A nanobody against the phosphocarrier protein HPr from Caldicellulosiruptor

The surface that this nanobody covered on HPr, a phosphocarrier protein of the Caldicellulosiruptor phosphotransferase system, comprised the N-terminal strand, the loop after it and a neighbouring helical region.

Target sequence: MQSLHMKIENSQGISSRAAALLVQVASKFKSLILVEKDEKRANAKSIMGLMSLMVDYGDEITIITDGEDEKEALEAVLRLIQSDFSEQVADEITQQEIKKENNEENDKENNEDDNE

Starting nanobody: QVQLVETGGGLVQPGGSLRLSCTASGFALRNSASRWVRQAPGKGLEWLSGIQGPDGTTTYADSVKGRFTISRDNAKNTLYLQMNSLQPDDTAVYFCAARIIIPLGPGHYSLTPRYWGQGTQVTVSS

Predicted complex (target, then binder):
Amino acid sequence: MQSLHMKIENSQGISSRAAALLVQVASKFKSLILVEKDEKRANAKSIMGLMSLMVDYGDEITIITDGEDEKEALEAVLRLIQSDFSEQVADEITQQEIKKENNEENDKENNEDDNE
Amino acid sequence: QVQLVETGGGLVQPGGSLRLSCTASGFALRNSASRWVRQAPGKGLEWLSGIQGPDGTTTYADSVKGRFTISRDNAKNTLYLQMNSLQPDDTAVYFCAARIIIPLGPGHYSLTPRYWGQGTQVTVSS
């Protein structure tokens, strides 16, 4: 389990647009990803959950990741937040995760094909 | 004391190159989320590129991807921005900024408020 506590310095907080991008990024990871504010937790893979937290500029939040890719998930969420919820960065992270998934599938098929 | 100092700005002709440096003191850049931003005359801040964590994962804005390269020298505790194919609309004050990643225990971290350098002027003109 990983956690990262921070004050939100994004001027719009976690707006509906930011929440959608966070869901896009979070959904590419197998780990559970939670955002916590004021002892309330929301699943970062749920736009409704994220919006219910009403995270504004200056709010204190904690990102929690738990699973096999928990470190990579936390790093990806931080990259998105630090880019001020850039759509280009969200797309880049998503493309990197699709590329990793495809490479794992290809390696599986090649190993099976190499059976003697 | 946390400090960020940018250097390497100046006057350059269109199509030219510059390398900006940002030397950090009071913390290790490998334990930070660091970035370059710029402010053109009369405009707001524009995020350009970031590098974060011990692995040095990089990100770029579309406006500079392929022309600018962020890098980090952990031994010199210095962040770099290599800028190629500069054009007049790259004229701006360039800032480095960082948020420090503080370990609180195994797997638990805190991120400080953002620290800023003073900026360095880049002017692209004939």

All structures and binding effects described here were computed, and none was measured in an experiment. Residues are numbered sequentially along each chain, without an antibody numbering scheme.

At the start, the binder's CDR3 ran alongside the target strand from Ser3 to Glu9, while CDR1, CDR2 and part of the framework met the target's helical region from Glu75 to Glu92. Each round altered the working design, meaning the best variant so far, and was judged against it.

In the first round, binder Leu111 to Gln in CDR3 was predicted to weaken binding greatly. The leucine had rested against target Met6 while its backbone hydrogen-bonded to that of target His5. With glutamine, the nanobody could not be placed reliably. A polar amide was probably a poor partner for the nonpolar methionine, and leucine stayed.

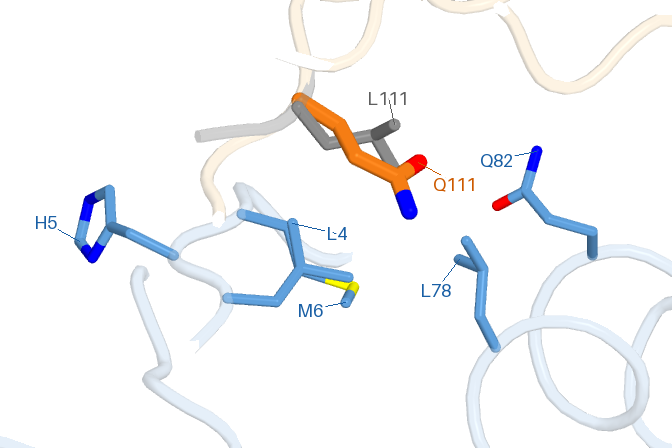
Binder Leu111 to Gln, overlaid on the earlier pose near target Leu4, His5 and Met6, with the old side chain gray, the new one orange and target residues blue. Dashes in these pictures mark polar contacts in a single prediction; the description keeps to bonds found in a majority of the models.

Binder Arg99 to Gln, also in CDR3, ranked lower. Arginine had hydrogen-bonded to target Gln82 and the backbone of target Lys7, and had lain against target Glu9. Glutamine retained only the bond to Gln82. Elsewhere, binder Thr57 lost its bond to target Glu75, and new contacts, including a bond from binder Arg35 to target Gln82, apparently did not compensate.

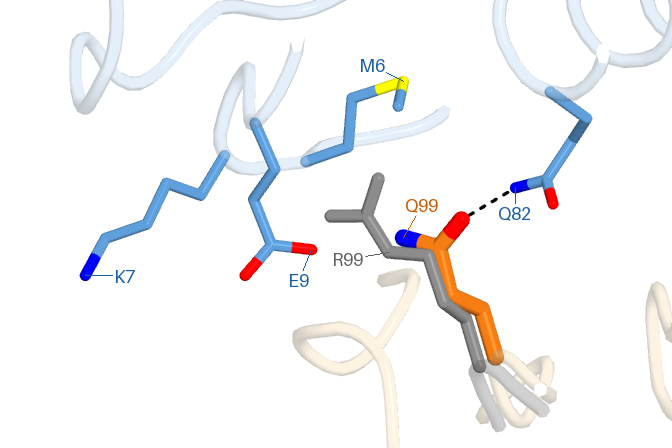
Binder Arg99 to Gln, with target Lys7, Glu9 and Gln82.

The third round combined binder Gln52 to Tyr in CDR2 with Tyr109 to His in CDR3, and predicted affinity was far lower. Gln52 had bonded to the backbone of target Glu75 and leaned on target Leu78 and Arg79. Tyr109 had paired its backbone with target Ser3 and His5 and touched target Leu4. No dependable complex emerged, and the loss could not be assigned to either change alone.

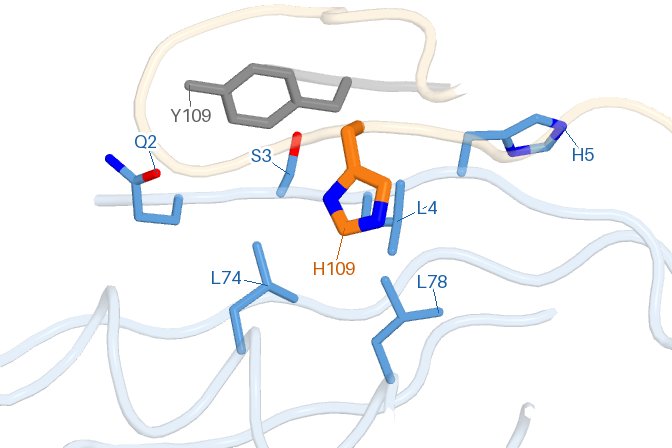
Binder Tyr109 to His, overlaid on the earlier pose near target Ser3, Leu4 and His5.

With Gly107 to Lys in CDR3, the nanobody was predicted to bind far worse. The glycine had made a main-chain hydrogen bond with target Ser3, whereas the variant's position on the target was uncertain. Glycine allows close approach and backbone angles that other residues disfavor, and either property may have mattered at this end of the strand.

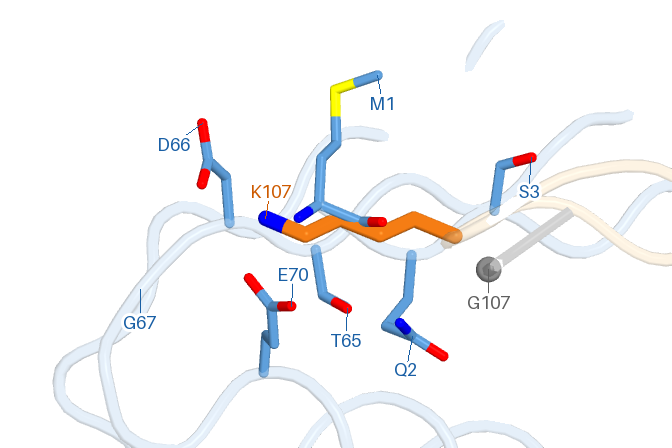
Binder Gly107 to Lys, overlaid on the earlier pose near target Met1, Gln2 and Ser3.

Binder Tyr109 to Phe ranked far lower. Phenylalanine lacks only the hydroxyl and could in principle have kept both the backbone pairing and the contact with target Leu4, yet no trustworthy binding arrangement was found. The tyrosine's contacts did not explain so large an effect.

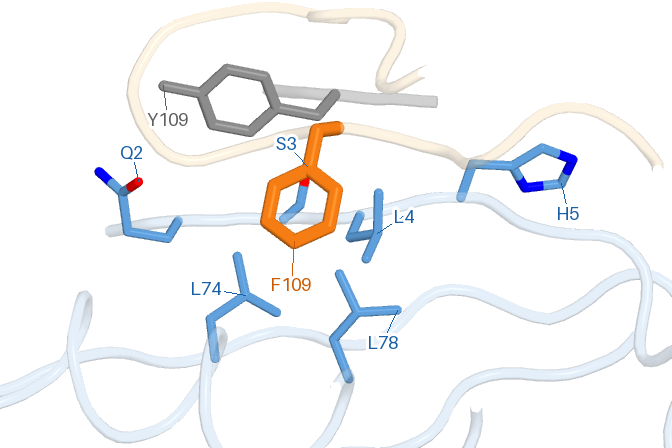
Binder Tyr109 to Phe, overlaid on the earlier pose near target Leu4, Leu74 and Leu78.

In the sixth round, binder Arg99 to Asn was predicted to strengthen binding, and it entered the working design. Asparagine exchanged the arginine's contacts for a hydrogen bond to target Glu9. Binder Arg35 gained a bond to target Gln82, and binder Gln52 and Arg114 gained bonds to the backbones of target Arg79 and Glu9, respectively. Binder Thr57 lost its bond to target Glu75. Since glutamine had ranked lower, removing the charge was not a sufficient explanation; the shorter amide may have let its neighbours settle better.

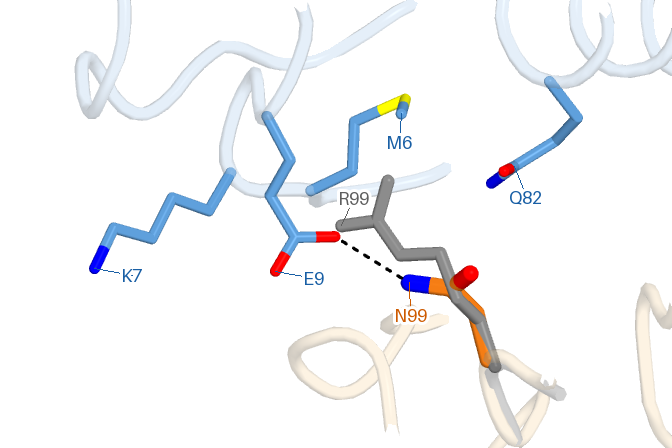
Binder Arg99 to Asn, with target Lys7, Glu9 and Gln82.

Binder Arg114 to Tyr in CDR3 was predicted to be very harmful. Tyrosine still lay against target Glu9 and bonded to it through the binder's main chain, but the bond to the glutamate's own backbone disappeared. Binder Arg35, Trp47 and Gln52 also lost contacts with target Gln82, Val89 and Leu78, respectively. The spread of these losses suggested that the rigid ring had shifted the wider interface.

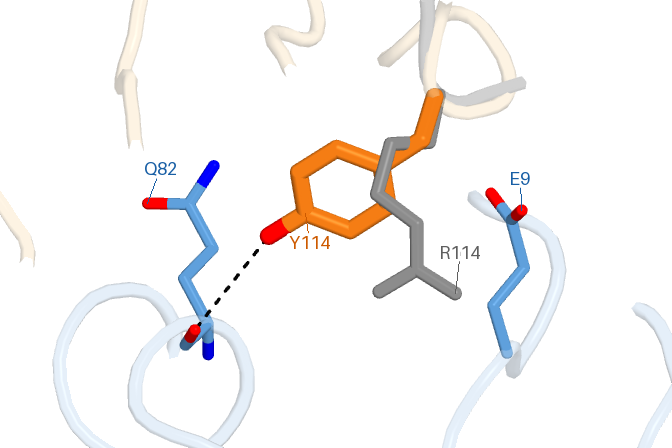
Binder Arg114 to Tyr, with target Glu9 and Gln82.

Predicted affinity was lower after binder Leu111 to Trp. The larger residue kept the backbone bond to target His5 and extended its packing from target Met6 to Leu4 and Leu78. New hydrogen bonds formed elsewhere, but those from binder Arg35 to target Gln82 and from binder Gln52 to the target Arg79 backbone were lost. Making room for the indole may have cost more than its added contact returned.

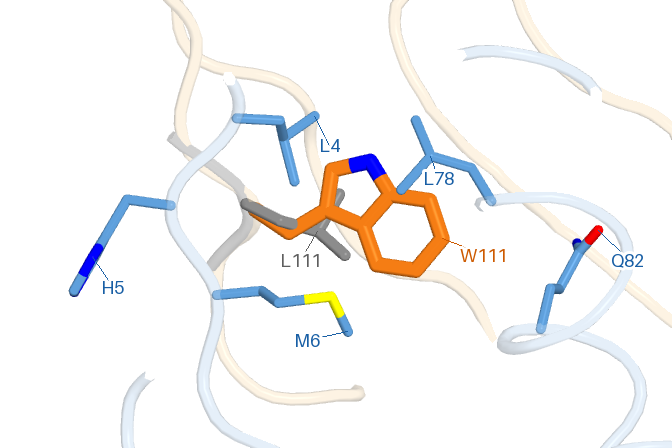
Binder Leu111 to Trp, with target Leu4, Met6 and Leu78.

In the ninth round, binder Arg114 to Ala ranked higher and was carried forward alongside Asn99. Alanine kept the hydrogen bond from its own backbone to target Glu9, gave up the arginine's other contacts and added none. Taken with the tyrosine result, this suggested that the backbone made the useful interaction and that a small side chain fitted most easily. An arginine is costly to immobilize and strip of water, even beside a glutamate.

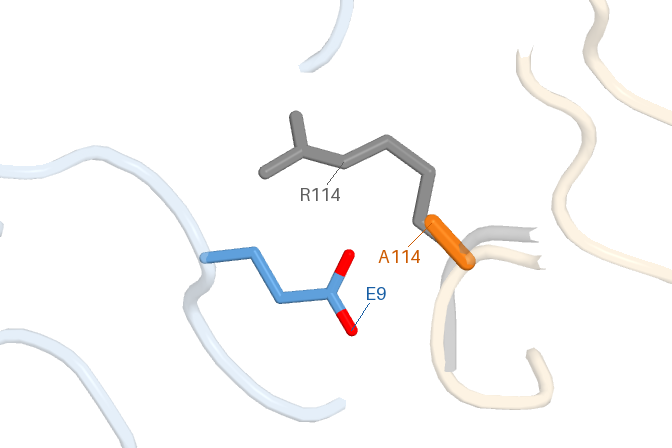
Binder Arg114 to Ala, with target Glu9.

Binder Leu111 to Trp was then tried on this new working design and was predicted to weaken binding. Tryptophan again reached target Leu4 and Leu78 as well as Met6, while binder Ala33 and Arg35 lost their contacts with target Gln82. The same outcome in both backgrounds supported the idea that this nonpolar patch suited a side chain of leucine's size.

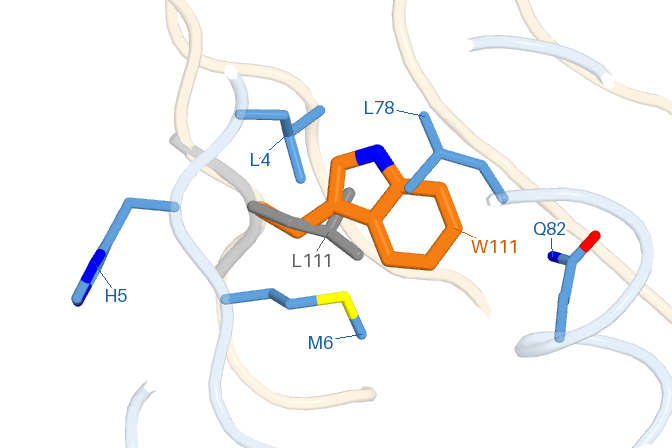
Binder Leu111 to Trp, with target Leu4, Met6, Leu78 and Gln82.

Binder Asn99 to Arg, a return to the starting residue, left predicted affinity about the same and was not adopted. In the working design, the asparagine now bonded to target Gln82. Arginine kept that bond, reached the target Lys7 backbone and formed a salt bridge with target Glu9, but binder Ala33 and Arg35 lost their contacts with Gln82. Gains and losses seemed to cancel, so asparagine's earlier advantage appeared to depend on the residue at binder position 114.

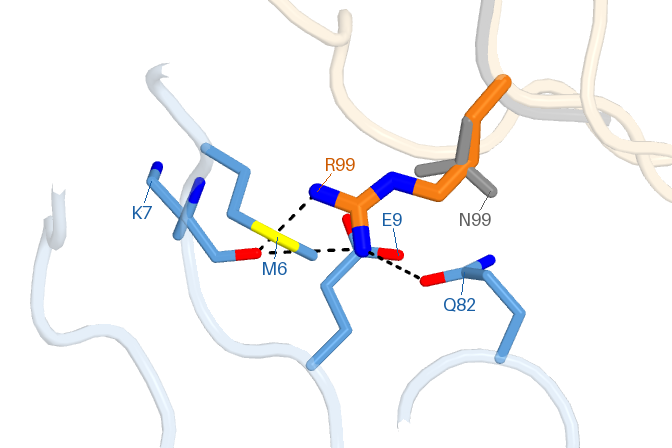
Binder Asn99 to Arg, with target Lys7, Glu9 and Gln82.

The twelfth round paired binder Asn99 to Arg with Ser110 to Tyr in CDR3. This variant was predicted to bind better and became the working design. Arginine made the same contacts as in the previous round. Where serine had only grazed target Leu4 and His5, tyrosine lay against His5, and binder Leu111 gained contact with target Leu4. Because arginine alone had made no clear difference, the gain pointed to the tyrosine, at least in arginine's company. Its broad ring plausibly gave the histidine a surface that serine could not.

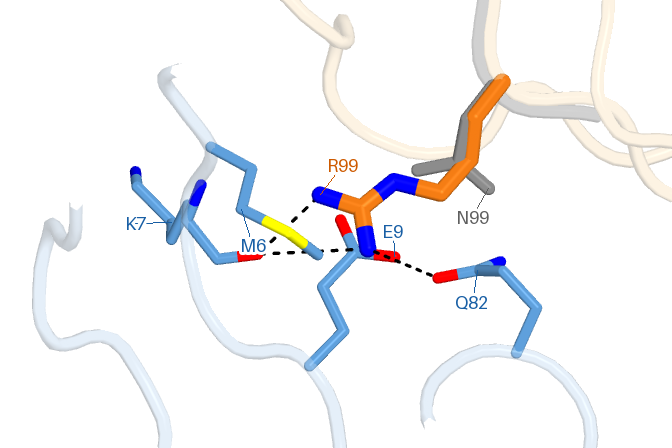
Binder Asn99 to Arg, with target Met6, Lys7, Glu9 and Gln82.

Together, binder Pro113 to Tyr and Ala114 to Leu in CDR3 were predicted to weaken binding sharply. Proline had brushed target Glu9, whereas tyrosine found no lasting partner. Leucine lost the alanine's backbone bond to that glutamate, and binder Gln52 lost its bond to the target Arg79 backbone. Removing the proline's constraint or adding bulk could have reshaped the loop, but the effects were not separated.

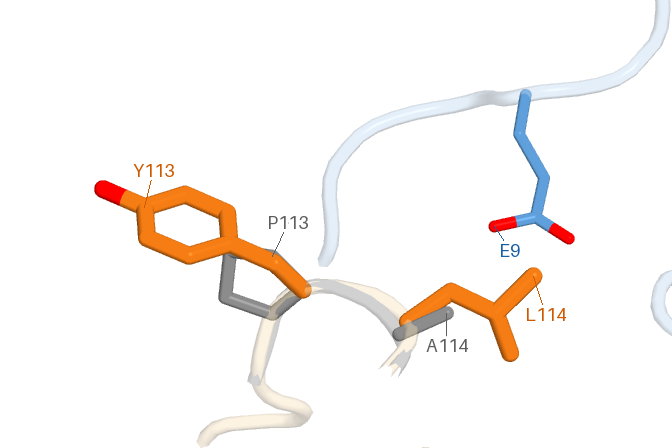
Binder Pro113 to Tyr and Ala114 to Leu near target Glu9, with the old binder overlaid on the new pose.

Binder Arg35 to Glu in CDR1 ranked far lower. By this stage the arginine made only glancing contact with target Glu9 and Gln82, yet the variant could not be positioned with any certainty. Charge repulsion was a plausible cause, since the new carboxylate would have been near target Glu9 and perhaps target Asp84, the arginine's salt-bridge partner in the starting design.

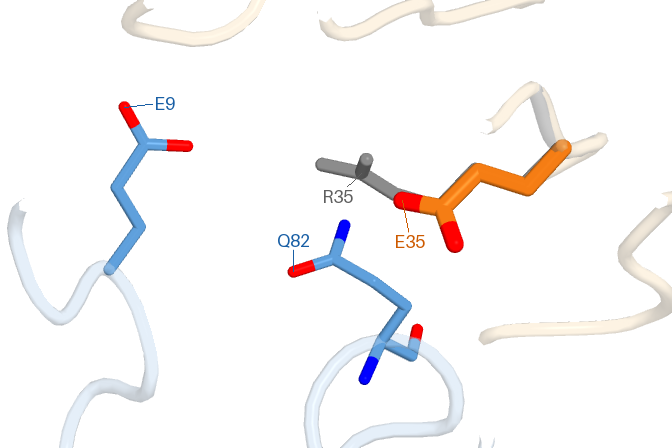
Binder Arg35 to Glu, overlaid on the earlier pose near target Glu9 and Gln82.

The CDR3 pair of binder Ile101 to Leu and Tyr110 to Thr was predicted to be harmful. Isoleucine had made no consistent target contact, and leucine only skimmed target Leu4. Threonine replaced the ring's packing against target His5 with a hydrogen bond to that residue's backbone, and binder Leu111 lost contact with target Leu4. This fitted a preference for a ring at position 110, although the change at 101 may have contributed.

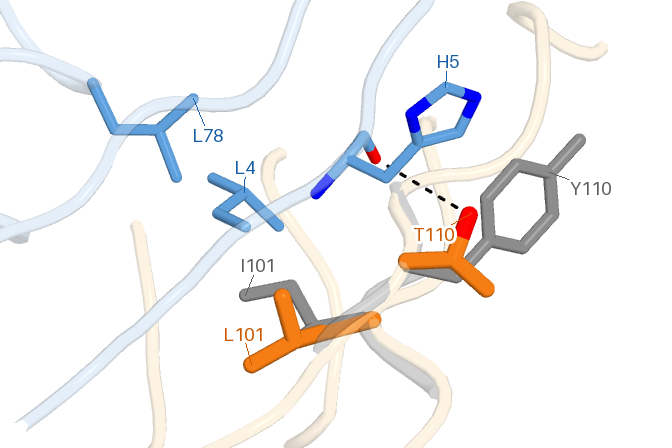
Binder Ile101 to Leu and Tyr110 to Thr, with target Leu4, His5 and Leu78.

Binder Arg35 to Lys with His108 to Asn in CDR3 was predicted to be harmless but brought no clear gain, so the working design stood. Lysine kept the positive charge and a faint contact with target Gln82. Asparagine preserved the histidine's hydrogen bond to target Ser3 and also bonded to target His5. The pair was probably tolerated because each change conserved much of the original chemistry.

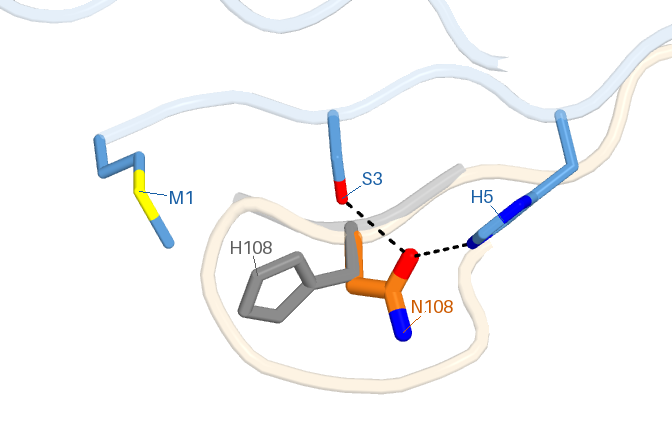
Binder His108 to Asn, with target Met1, Ser3 and His5.

The best design overall came from the twelfth round and ranked far higher than the start, with a confidently predicted interface. It differed from the starting nanobody by Ser110 to Tyr and Arg114 to Ala, position 99 having returned to arginine.

Final nanobody: QVQLVETGGGLVQPGGSLRLSCTASGFALRNSASRWVRQAPGKGLEWLSGIQGPDGTTTYADSVKGRFTISRDNAKNTLYLQMNSLQPDDTAVYFCAARIIIPLGPGHYYLTPAYWGQGTQVTVSS

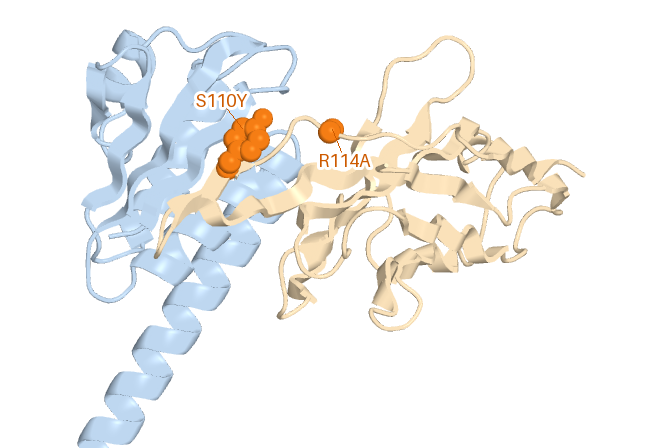
The whole final complex, with the target pale blue, the binder pale orange and the changed binder side chains, Tyr110 and Ala114, as orange spheres.

Overall, the predictions favored a binder that paired its backbone with target Ser3 and His5 through Gly107, Tyr109 and Leu111. Along that stretch of the binder they favored glycine at 107, a hydrogen-bonding side chain at 108, tyrosine at 109, tyrosine at 110 against target His5, and leucine at 111 against target Leu4 and Met6. Near target Glu9 and Gln82, the preferred binder residues were a small alanine at 114 with its backbone bond intact, arginine or asparagine at 99 depending on the neighbours, and a positive side chain at 35. Binder Trp47, Gln52, Thr57, Thr59 and Asp62 covered the helical region, but none was varied alone, so their preferences remained open.

The changes to avoid in the binder, according to the predictions, were lysine at 107, even the conservative phenylalanine at 109, a polar or oversized residue at 111, glutamine at 99, bulky replacements around 113 and 114, and a negative charge at 35.